Student: The target is nitrogen regulatory protein P-II from Gammaproteobacteria, and the binder is a 94-residue minibinder.

Target sequence: MTHHLLHLIVPLQAEDALVEWLLEREDIPGFTSSAVAGHGSSERSMTTAEQVAGRSRRVMFMLLLPEETAEAVLAGLGEDFGGSGIHYWLVPAIEQGRLV

Starting binder: NNRKNRRPFNPQRYKRIQKALKRLVRDAQAATGEEQQEDLAVIKALQKRLKEMREEAADAGVTTSVITVTYNPATGDVSAIKTGHDADGDDDDQ

Modelled complex:
Amino acid sequence: MTHHLLHLIVPLQAEDALVEWLLEREDIPGFTSSAVAGHGSSERSMTTAEQVAGRSRRVMFMLLLPEETAEAVLAGLGEDFGGSGIHYWLVPAIEQGRLV
Amino acid sequence: NNRKNRRPFNPQRYKRIQKALKRLVRDAQAATGEEQQEDLAVIKALQKRLKEMREEAADAGVTTSVITVTYNPATGDVSAIKTGHDADGDDDDQ
Repeated sequence: MTHHLLHLIVPLQAEDALVEWLLEREDIPGFTSSAVAGHGSSERSMTTAEQVAGRSRRVMFMLLLPEETAEAVLAGLGEDFGGSGIHYWLVPAIEQGRLV
Repeated sequence: NNRKNRRPFNPQRYKRIQKALKRLVRDAQAATGEEQQEDLAVIKALQKRLKEMREEAADAGVTTSVITVTYNPATGDVSAIKTGHDADGDDDDQ
């Protein structure tokens, strides 16, 4: 079974909603999250004024899921969180396991 | 319905989600344009979860309050009104 690491970059105001949504799904065994700083796609000096509006802070969620589960989770996120400002990507895992 | 994995109603979690919803309504009231639309999308997600929890509460015979959120796209006004009564009566301020 192929596993994927699903990454979600989530606006800070959406963190609580997403945590609740993820915890309610039976097909998600667990996830981790980390506070991150979002930097603009431009390194132009004028981007600082937009960042002062308080929307640069993000939370990164990481979910290690079987491929089919990751697809189902993404479909559900699209239905329930479309337009929320969440960005995502998937990375195939070469290997996963628990150290004994 | 998958009864084996259905969570029982948790009133403290319900209150925490309602508190997050109130905070988000404040954010949406202060926002415009795309930021406001993103906030409204998250509000919709929270309302869907709260509705599901109210169904869980009803199955358990537990009374819950409801927060109604309104949005006027012509003015950008967003508001929330809480109605009804929670069975435990406690507010969680933390």

What is the site like?

Tutor: The target offers an acidic helix bearing Asp16, Glu20 and Glu24, along with Gln13, Ala14 and Ala17. The site also includes Glu79, Asp80, Phe81, the loop from Gly82 to Gly85, and a stretch around Arg44. The binder meets it mainly with two helices. Every structure and binding effect here is a computer prediction, with nothing measured. Each mutant is compared with the parent sequence, meaning the best design so far.

Student: What does the swap A41R do?

Tutor: It is predicted to bind far worse. Binder Ala41, in helix 2, rests against target Gly83 and Ser84, and with arginine the model finds no reliable pose. There is probably too little room for a long side chain so near the loop's backbone.

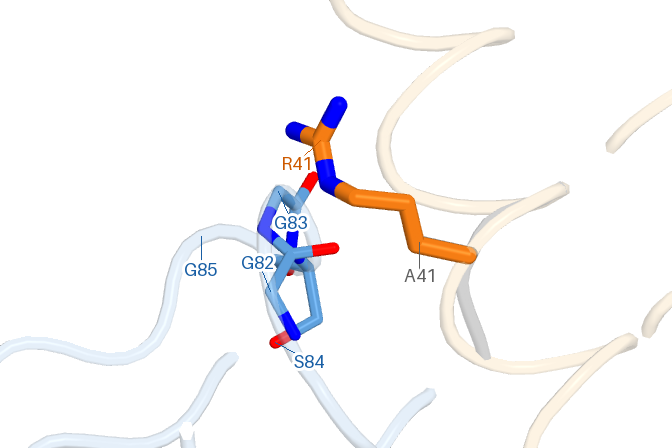
A41R is overlaid on the parent's pose beside target Gly83 and Ser84, with the old side chain gray, the new one orange and target residues blue. The close-ups each come from a single predicted structure, whose polar contacts are dashed; the text goes by what most predictions agree on, which may be fewer bonds.

Student: And R13H/E38D/A41Y?

Tutor: This mutant is far inferior by the score, and its placement is uncertain. In the parent sequence, binder Arg13 forms a salt bridge with target Glu20, while binder Glu38 and Ala41 face the Gly83 loop. Lost charge, shorter reach or added bulk could each contribute.

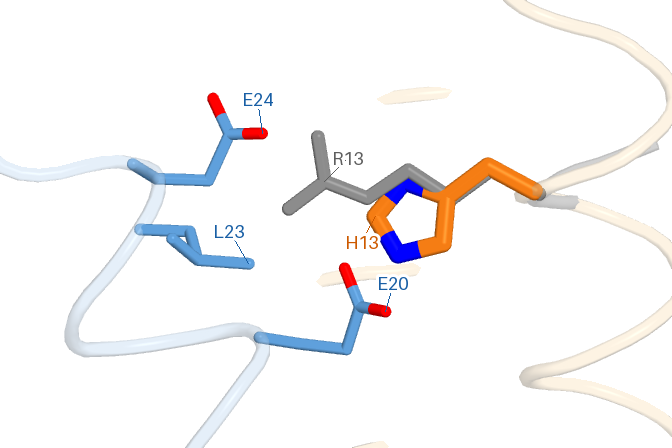
R13H is overlaid on the parent's pose near target Glu20, Leu23 and Glu24.

Student: What about E38M?

Tutor: It is less likely to bind, by the model. Binder Glu38 only grazes target Gly83, Ser84 and Gly85, yet methionine leaves no dependable pose. Perhaps this loop edge prefers a polar tip, though such faint contacts explain little.

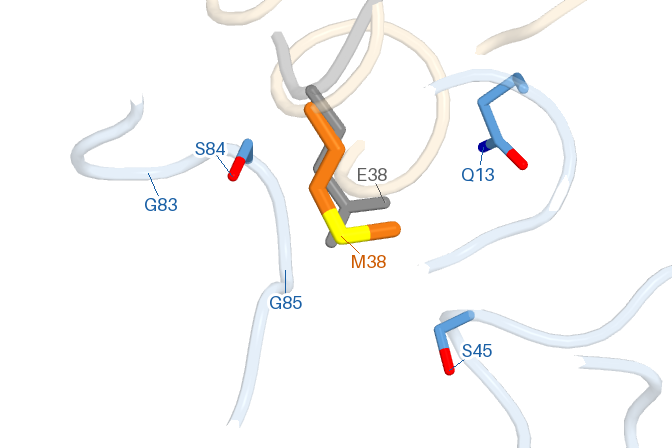
E38M is shown with target Gly83, Ser84 and Gly85.

Student: How does A41Y fare alone?

Tutor: It is expected to reduce affinity sharply. Replacing the binder's methyl group against target Gly83 and Ser84 with a ring is enough to leave the complex unresolved. Tyrosine and arginine differ chemically but are both large, which points to crowding.

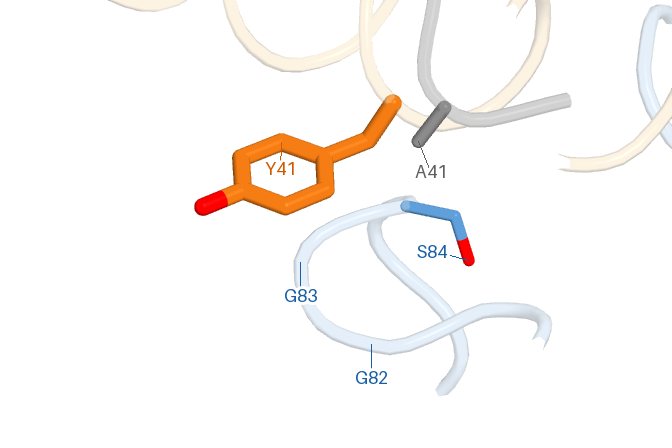
A41Y is shown beside target Gly82, Gly83 and Ser84.

Student: What happens with A20I?

Tutor: It is predicted to bind far better, and becomes the parent sequence. Binder Ala20, in helix 1, has no consistent partner, whereas isoleucine reaches target Asp16 and Ala17, plausibly filling a gap with nonpolar surface.

The pose also shifts. Binder Arg16 gains a salt bridge to target Glu20, and binder Arg13 now leans on target Glu24 instead of Glu20, while pairing with both charges. Binder Arg7 loses its packing with target Leu23, as does binder Lys48 with target Asp80.

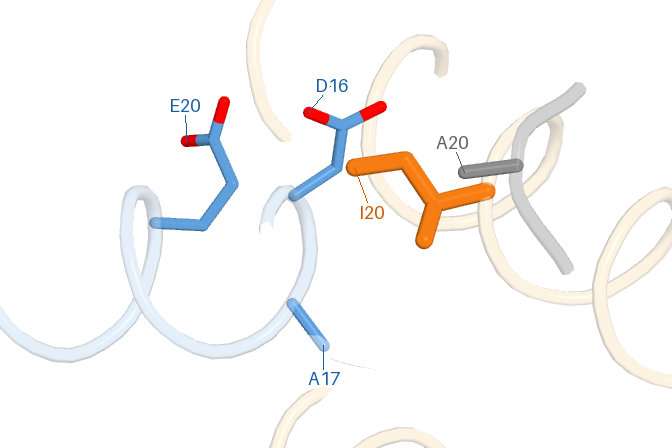
A20I is shown with target Asp16, Ala17 and Glu20.

Student: How about R13H/E38V/L46F?

Tutor: That is predicted to be very harmful. No trustworthy pose emerges. In the parent sequence, binder Arg13 pairs with target Glu20 and Glu24, binder Glu38 now lies against target Ser84 and Gly85, and binder Leu46 covers target Ala17. Any of these could suffer, so no single swap takes the blame.

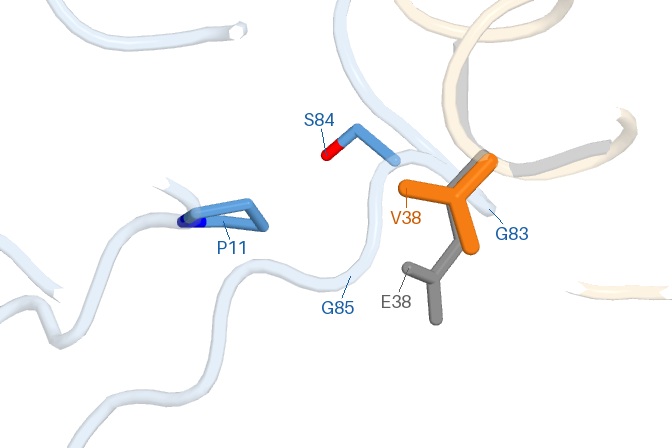
E38V is overlaid on the parent's pose near target Pro11, Ser84 and Gly85.

Student: And R16K/E38H/K48H?

Tutor: It is far inferior by the score. Binder Lys16 keeps the salt bridge to target Glu20, binder His38 stays against the loop, and binder Glu35 gains contact with target Ser45. However, binder His48 loses lysine's salt bridges to target Glu79 and Asp80. Histidine is mostly uncharged, making that a plausible cause, though it is not isolated.

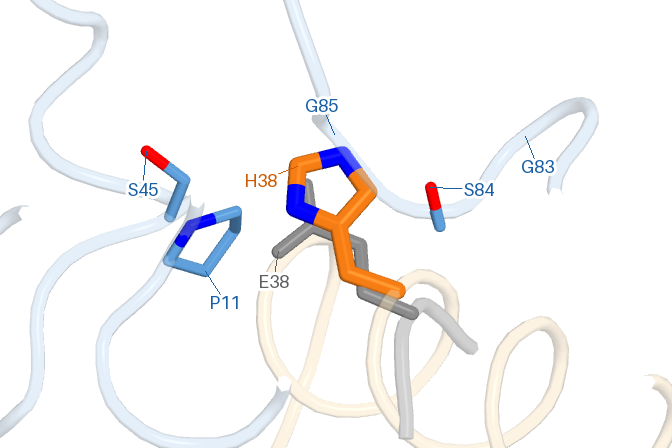
E38H is shown with target Ser45, Ser84 and Gly85.

Student: What does R23K do?

Tutor: It is predicted to be harmless, but offers no gain and is not kept. Binder Arg23, in helix 1, forms a salt bridge with target Asp16 that lysine does not maintain. That pairing apparently contributes little.

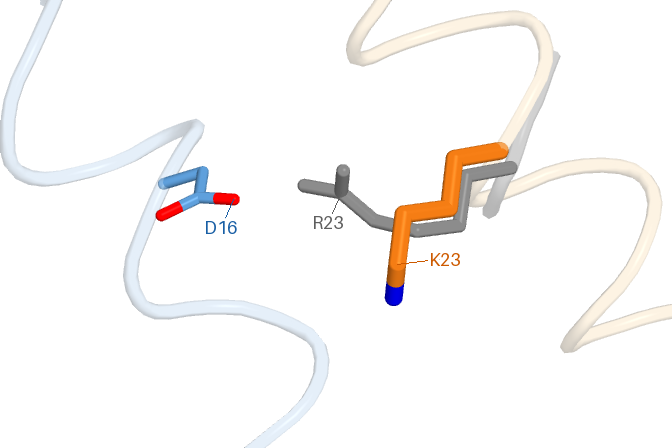
R23K is shown beside target Asp16.

Student: And V42Y?

Tutor: This mutant is much less likely to bind, by the model. Binder Val42 nestles against target Ala14 and Ser84, and with tyrosine the binder cannot be placed reliably. The space between the target's helix and loop seems too tight for a rigid ring.

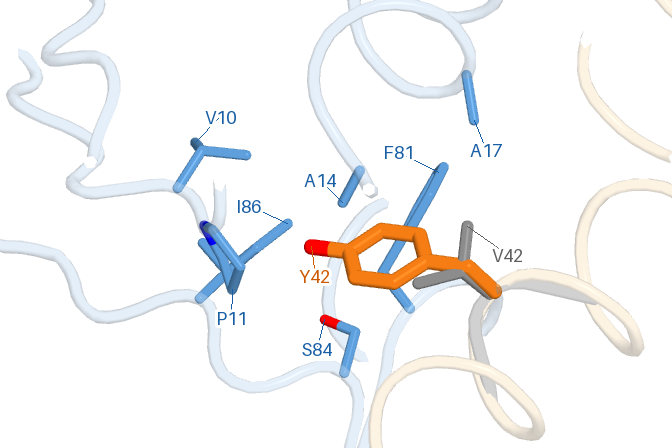
V42Y is overlaid on the parent's pose among target Ala14, Ala17, Phe81 and Ser84.

Student: What about E38Q/A41E/R49N?

Tutor: It is predicted to bind far worse, without a convincing pose. Binder positions 38 and 41 face the target's Ser84 loop, and binder Arg49 normally pairs with target Glu24. Enlarging Ala41 fits the earlier crowding, and removing a positive charge may add to it, but the swaps cannot be judged separately here.

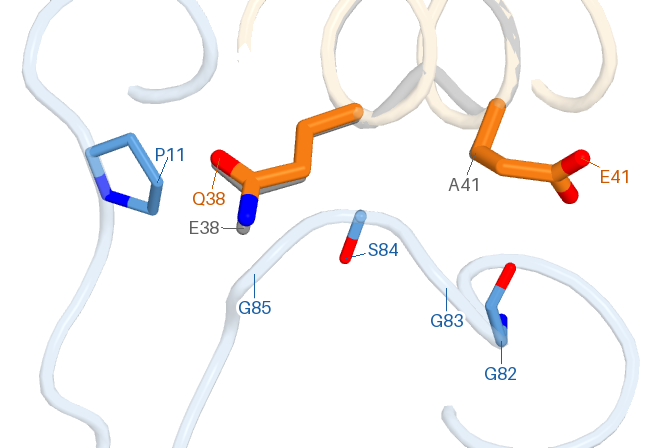
E38Q and A41E are overlaid on the parent's pose beside target Gly83, Ser84 and Gly85.

Student: How does L46I fare?

Tutor: It is expected to reduce affinity greatly. Binder Leu46, in helix 2, sits against target Ala17, and isoleucine gives no credible arrangement of the complex. The two are equal in size, so shape probably matters: isoleucine branches nearer the backbone and may not cover the same spot.

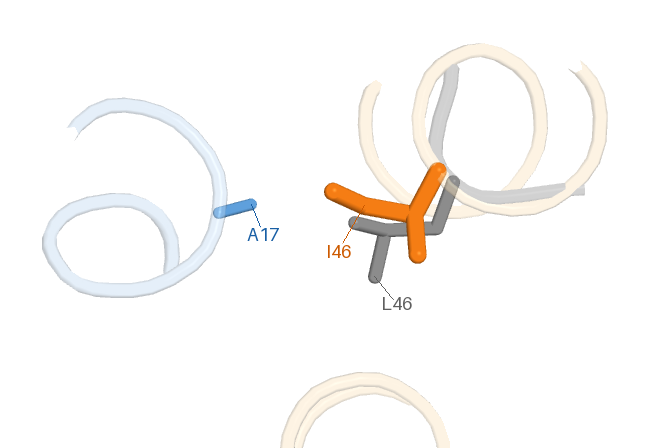
L46I is overlaid on the parent's pose next to target Ala17.

Student: And P11M/D39I/T64V?

Tutor: It is about level by the score, so the parent sequence stays. Binder positions 11 and 64 have no lasting target contact before or after. Binder Ile39 settles against target Gln13, which aspartate only brushes, but the set brings no net benefit.

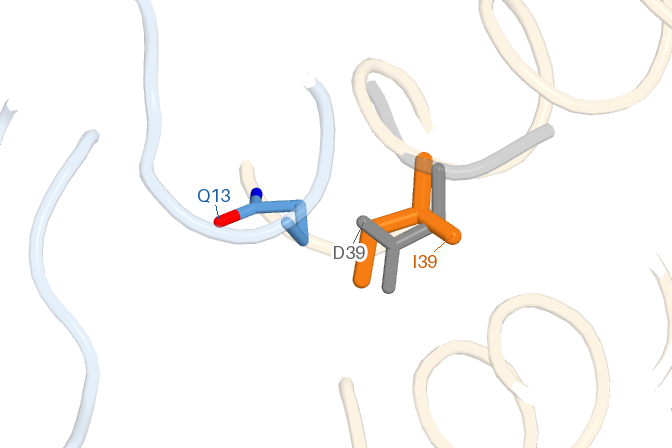
D39I is shown beside target Gln13.

Student: What happens with I17T?

Tutor: It is predicted to be harmful. Binder Ile17, in helix 1, lies against target Glu20, and the smaller threonine hardly reaches it. Glutamate has a nonpolar stem below its charge, which isoleucine probably covers better.

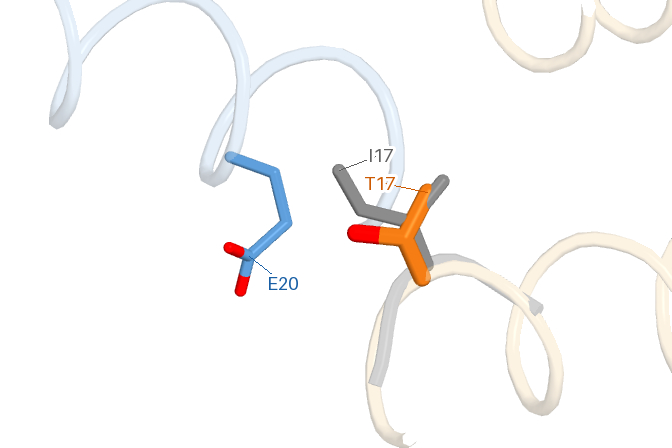
I17T is shown beside target Glu20.

Student: What about R23K/E38Q/D39I?

Tutor: This mutant is superior by the score, and all three swaps enter the parent sequence. Binder Lys23 gives up the bridge to target Asp16, binder Gln38 holds the contact with target Ser84 and Gly85, and binder Ile39 rests on target Gln13. Binder Lys48 also regains close contact with target Asp80.

R23K and D39I both appear in earlier neutral mutants, which hints at E38Q or the combination, although nothing isolates it. Removing two negative charges may suit this largely acidic site.

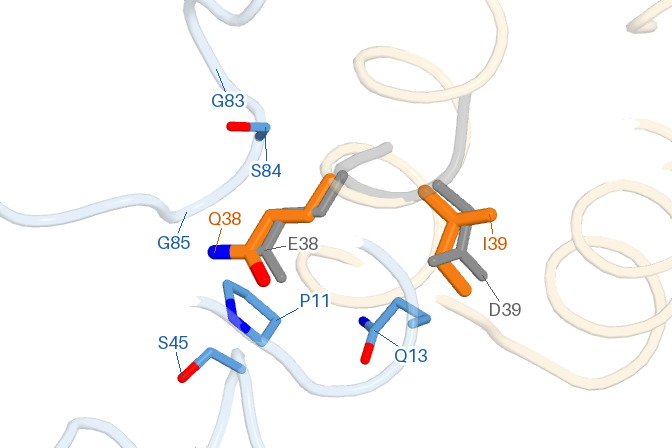
E38Q and D39I are shown with target Gln13, Ser84 and Gly85.

Student: And R16N/D27F/R49Q?

Tutor: It is predicted to bind much worse. Binder Asn16 loses the salt bridge to target Glu20, and binder Gln49 loses the one to target Glu24, though it still touches that residue. Binder Gln49 and Arg13 gain hydrogen bonds to the backbone of target Glu20, and binder Phe27 meets target Gln13. These additions seemingly cannot replace charge pairing along the acidic helix.

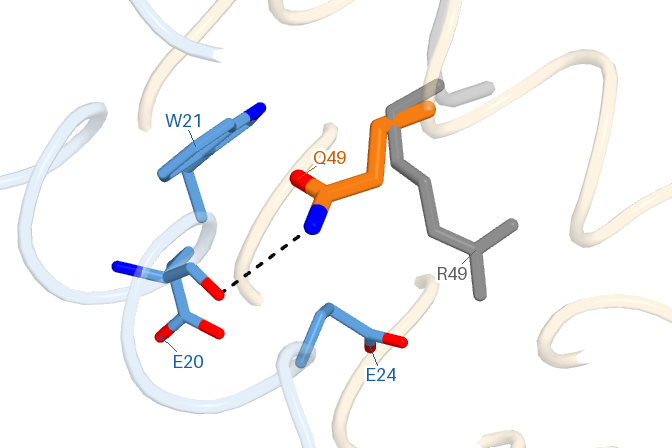
R49Q is shown with target Glu20, Trp21 and Glu24.

Student: What does R13N do?

Tutor: It is expected to reduce affinity. Binder Arg13 bridges target Glu20 and Glu24, while the short, neutral asparagine holds neither. Binder Ile17 also slips off target Glu20, although binder Glu35 gains a hydrogen bond to target Gln13. This single swap supports a long, positive side chain at position 13.

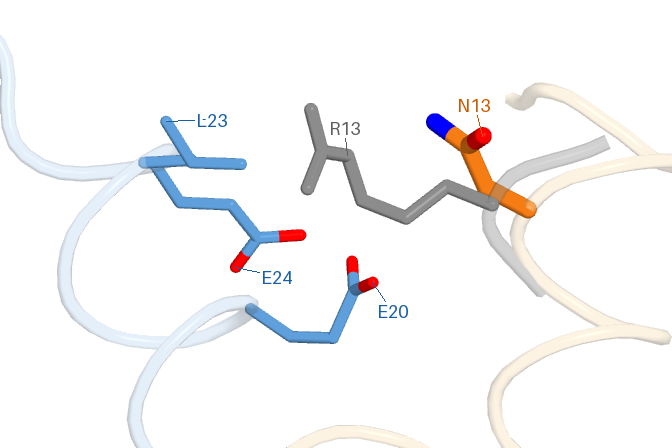
R13N is shown with target Glu20, Leu23 and Glu24.

Student: How about E34Q/A45K/R49Y?

Tutor: It is far less likely to bind, by the model, and has no well-defined pose. In the parent sequence, binder Glu34 pairs with target Arg44, binder Ala45 sits against target Phe81, and binder Arg49 pairs with target Glu24. Lysine may crowd the phenylalanine ring, and tyrosine cannot supply arginine's charge.

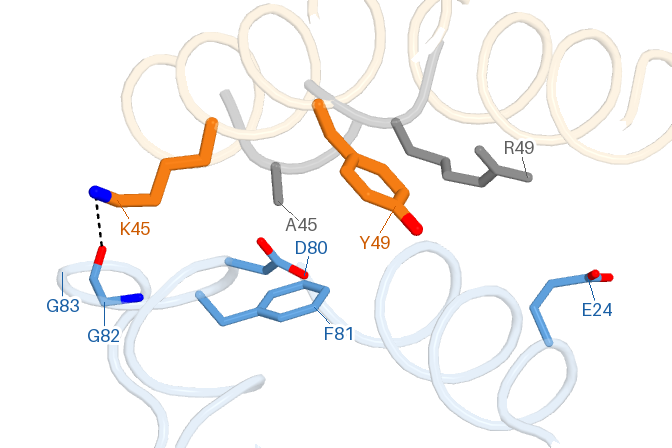
A45K and R49Y are shown with target Glu24, Asp80 and Phe81.

Student: And E34Q by itself?

Tutor: It is predicted to bind about equally well, and is not carried forward. Binder Gln34 loses the salt bridge and only skims target Arg44, while binder Glu35 gains a hydrogen bond to target Gln13. The bridge looks dispensable, so the previous mutant's drop probably comes from A45K, R49Y or both.

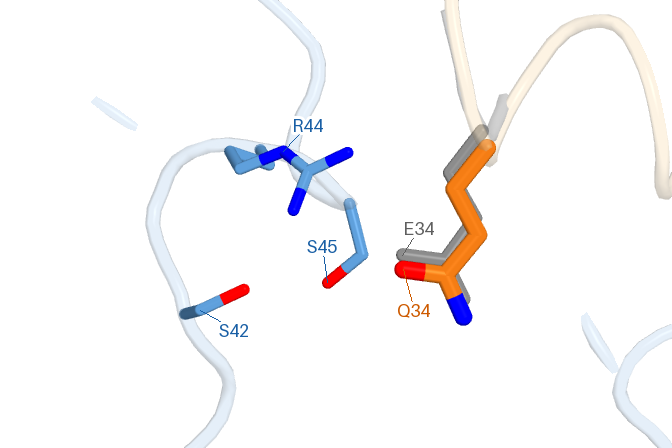
E34Q is shown with target Ser42, Arg44 and Ser45.

Student: What about V42Q?

Tutor: It is inferior by the score. Binder Gln42 keeps valine's contact with target Ala14 and also reaches target Ser84, hydrogen bonding to its backbone. Burying a larger, polar group may cost more than that bond returns. Together with V42Y, this suggests a preference for a compact, nonpolar side chain.

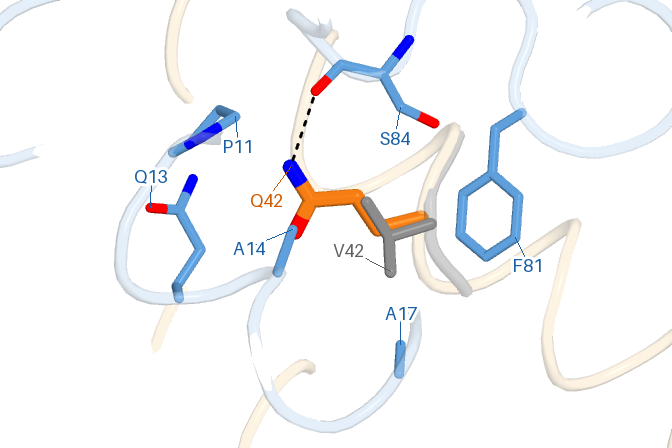
V42Q is shown among target Ala14, Ala17, Phe81 and Ser84.

Student: Which design ranks highest overall?

Tutor: The one carrying A20I/R23K/E38Q/D39I, which is predicted to bind far better than the start and has a confidently modelled interface.

Its sequence: NNRKNRRPFNPQRYKRIQKILKKLVRDAQAATGEEQQQILAVIKALQKRLKEMREEAADAGVTTSVITVTYNPATGDVSAIKTGHDADGDDDDQ

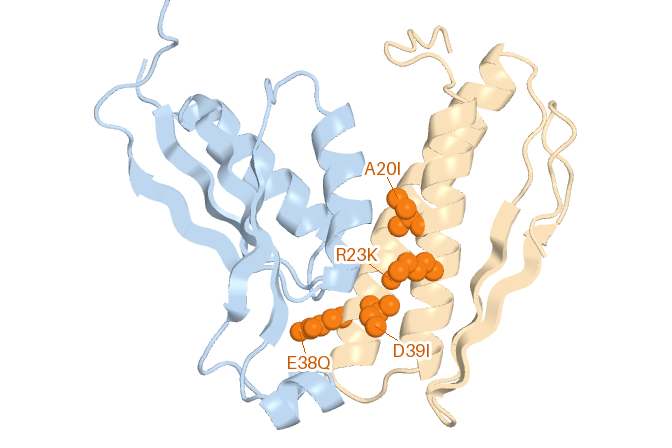
The whole final complex is shown with the target pale blue, the binder pale orange and the side chains that differ from the start as orange spheres.

Student: So what does this target want from a binder?

Tutor: The predictions favor a closely fitted nonpolar center. On binder helix 1, that means Ile20 reaching target Asp16 and Ala17, and Ile17 against target Glu20. On helix 2, it means compact Val42 at target Ala14, Leu46 at target Ala17, and tiny Ala41 against the target's Gly83 loop. Binder Ala45, at target Phe81, probably needs to stay small too.

Around that center, they favor long, positive side chains: binder Arg13, Arg16 and Arg49 for target Glu20 and Glu24, and binder Lys48 for target Glu79 and Asp80. Of these, only Arg13 is supported by a single swap. Binder Gln38 and Ile39 are favored as part of a combination, while the salt bridges from binder positions 23 and 34 appear optional.

They argue against bulk at binder position 41, a large or polar residue at 42, isoleucine at 46, threonine at 17, methionine at 38, and stripping positive charge from opposite the target's glutamates.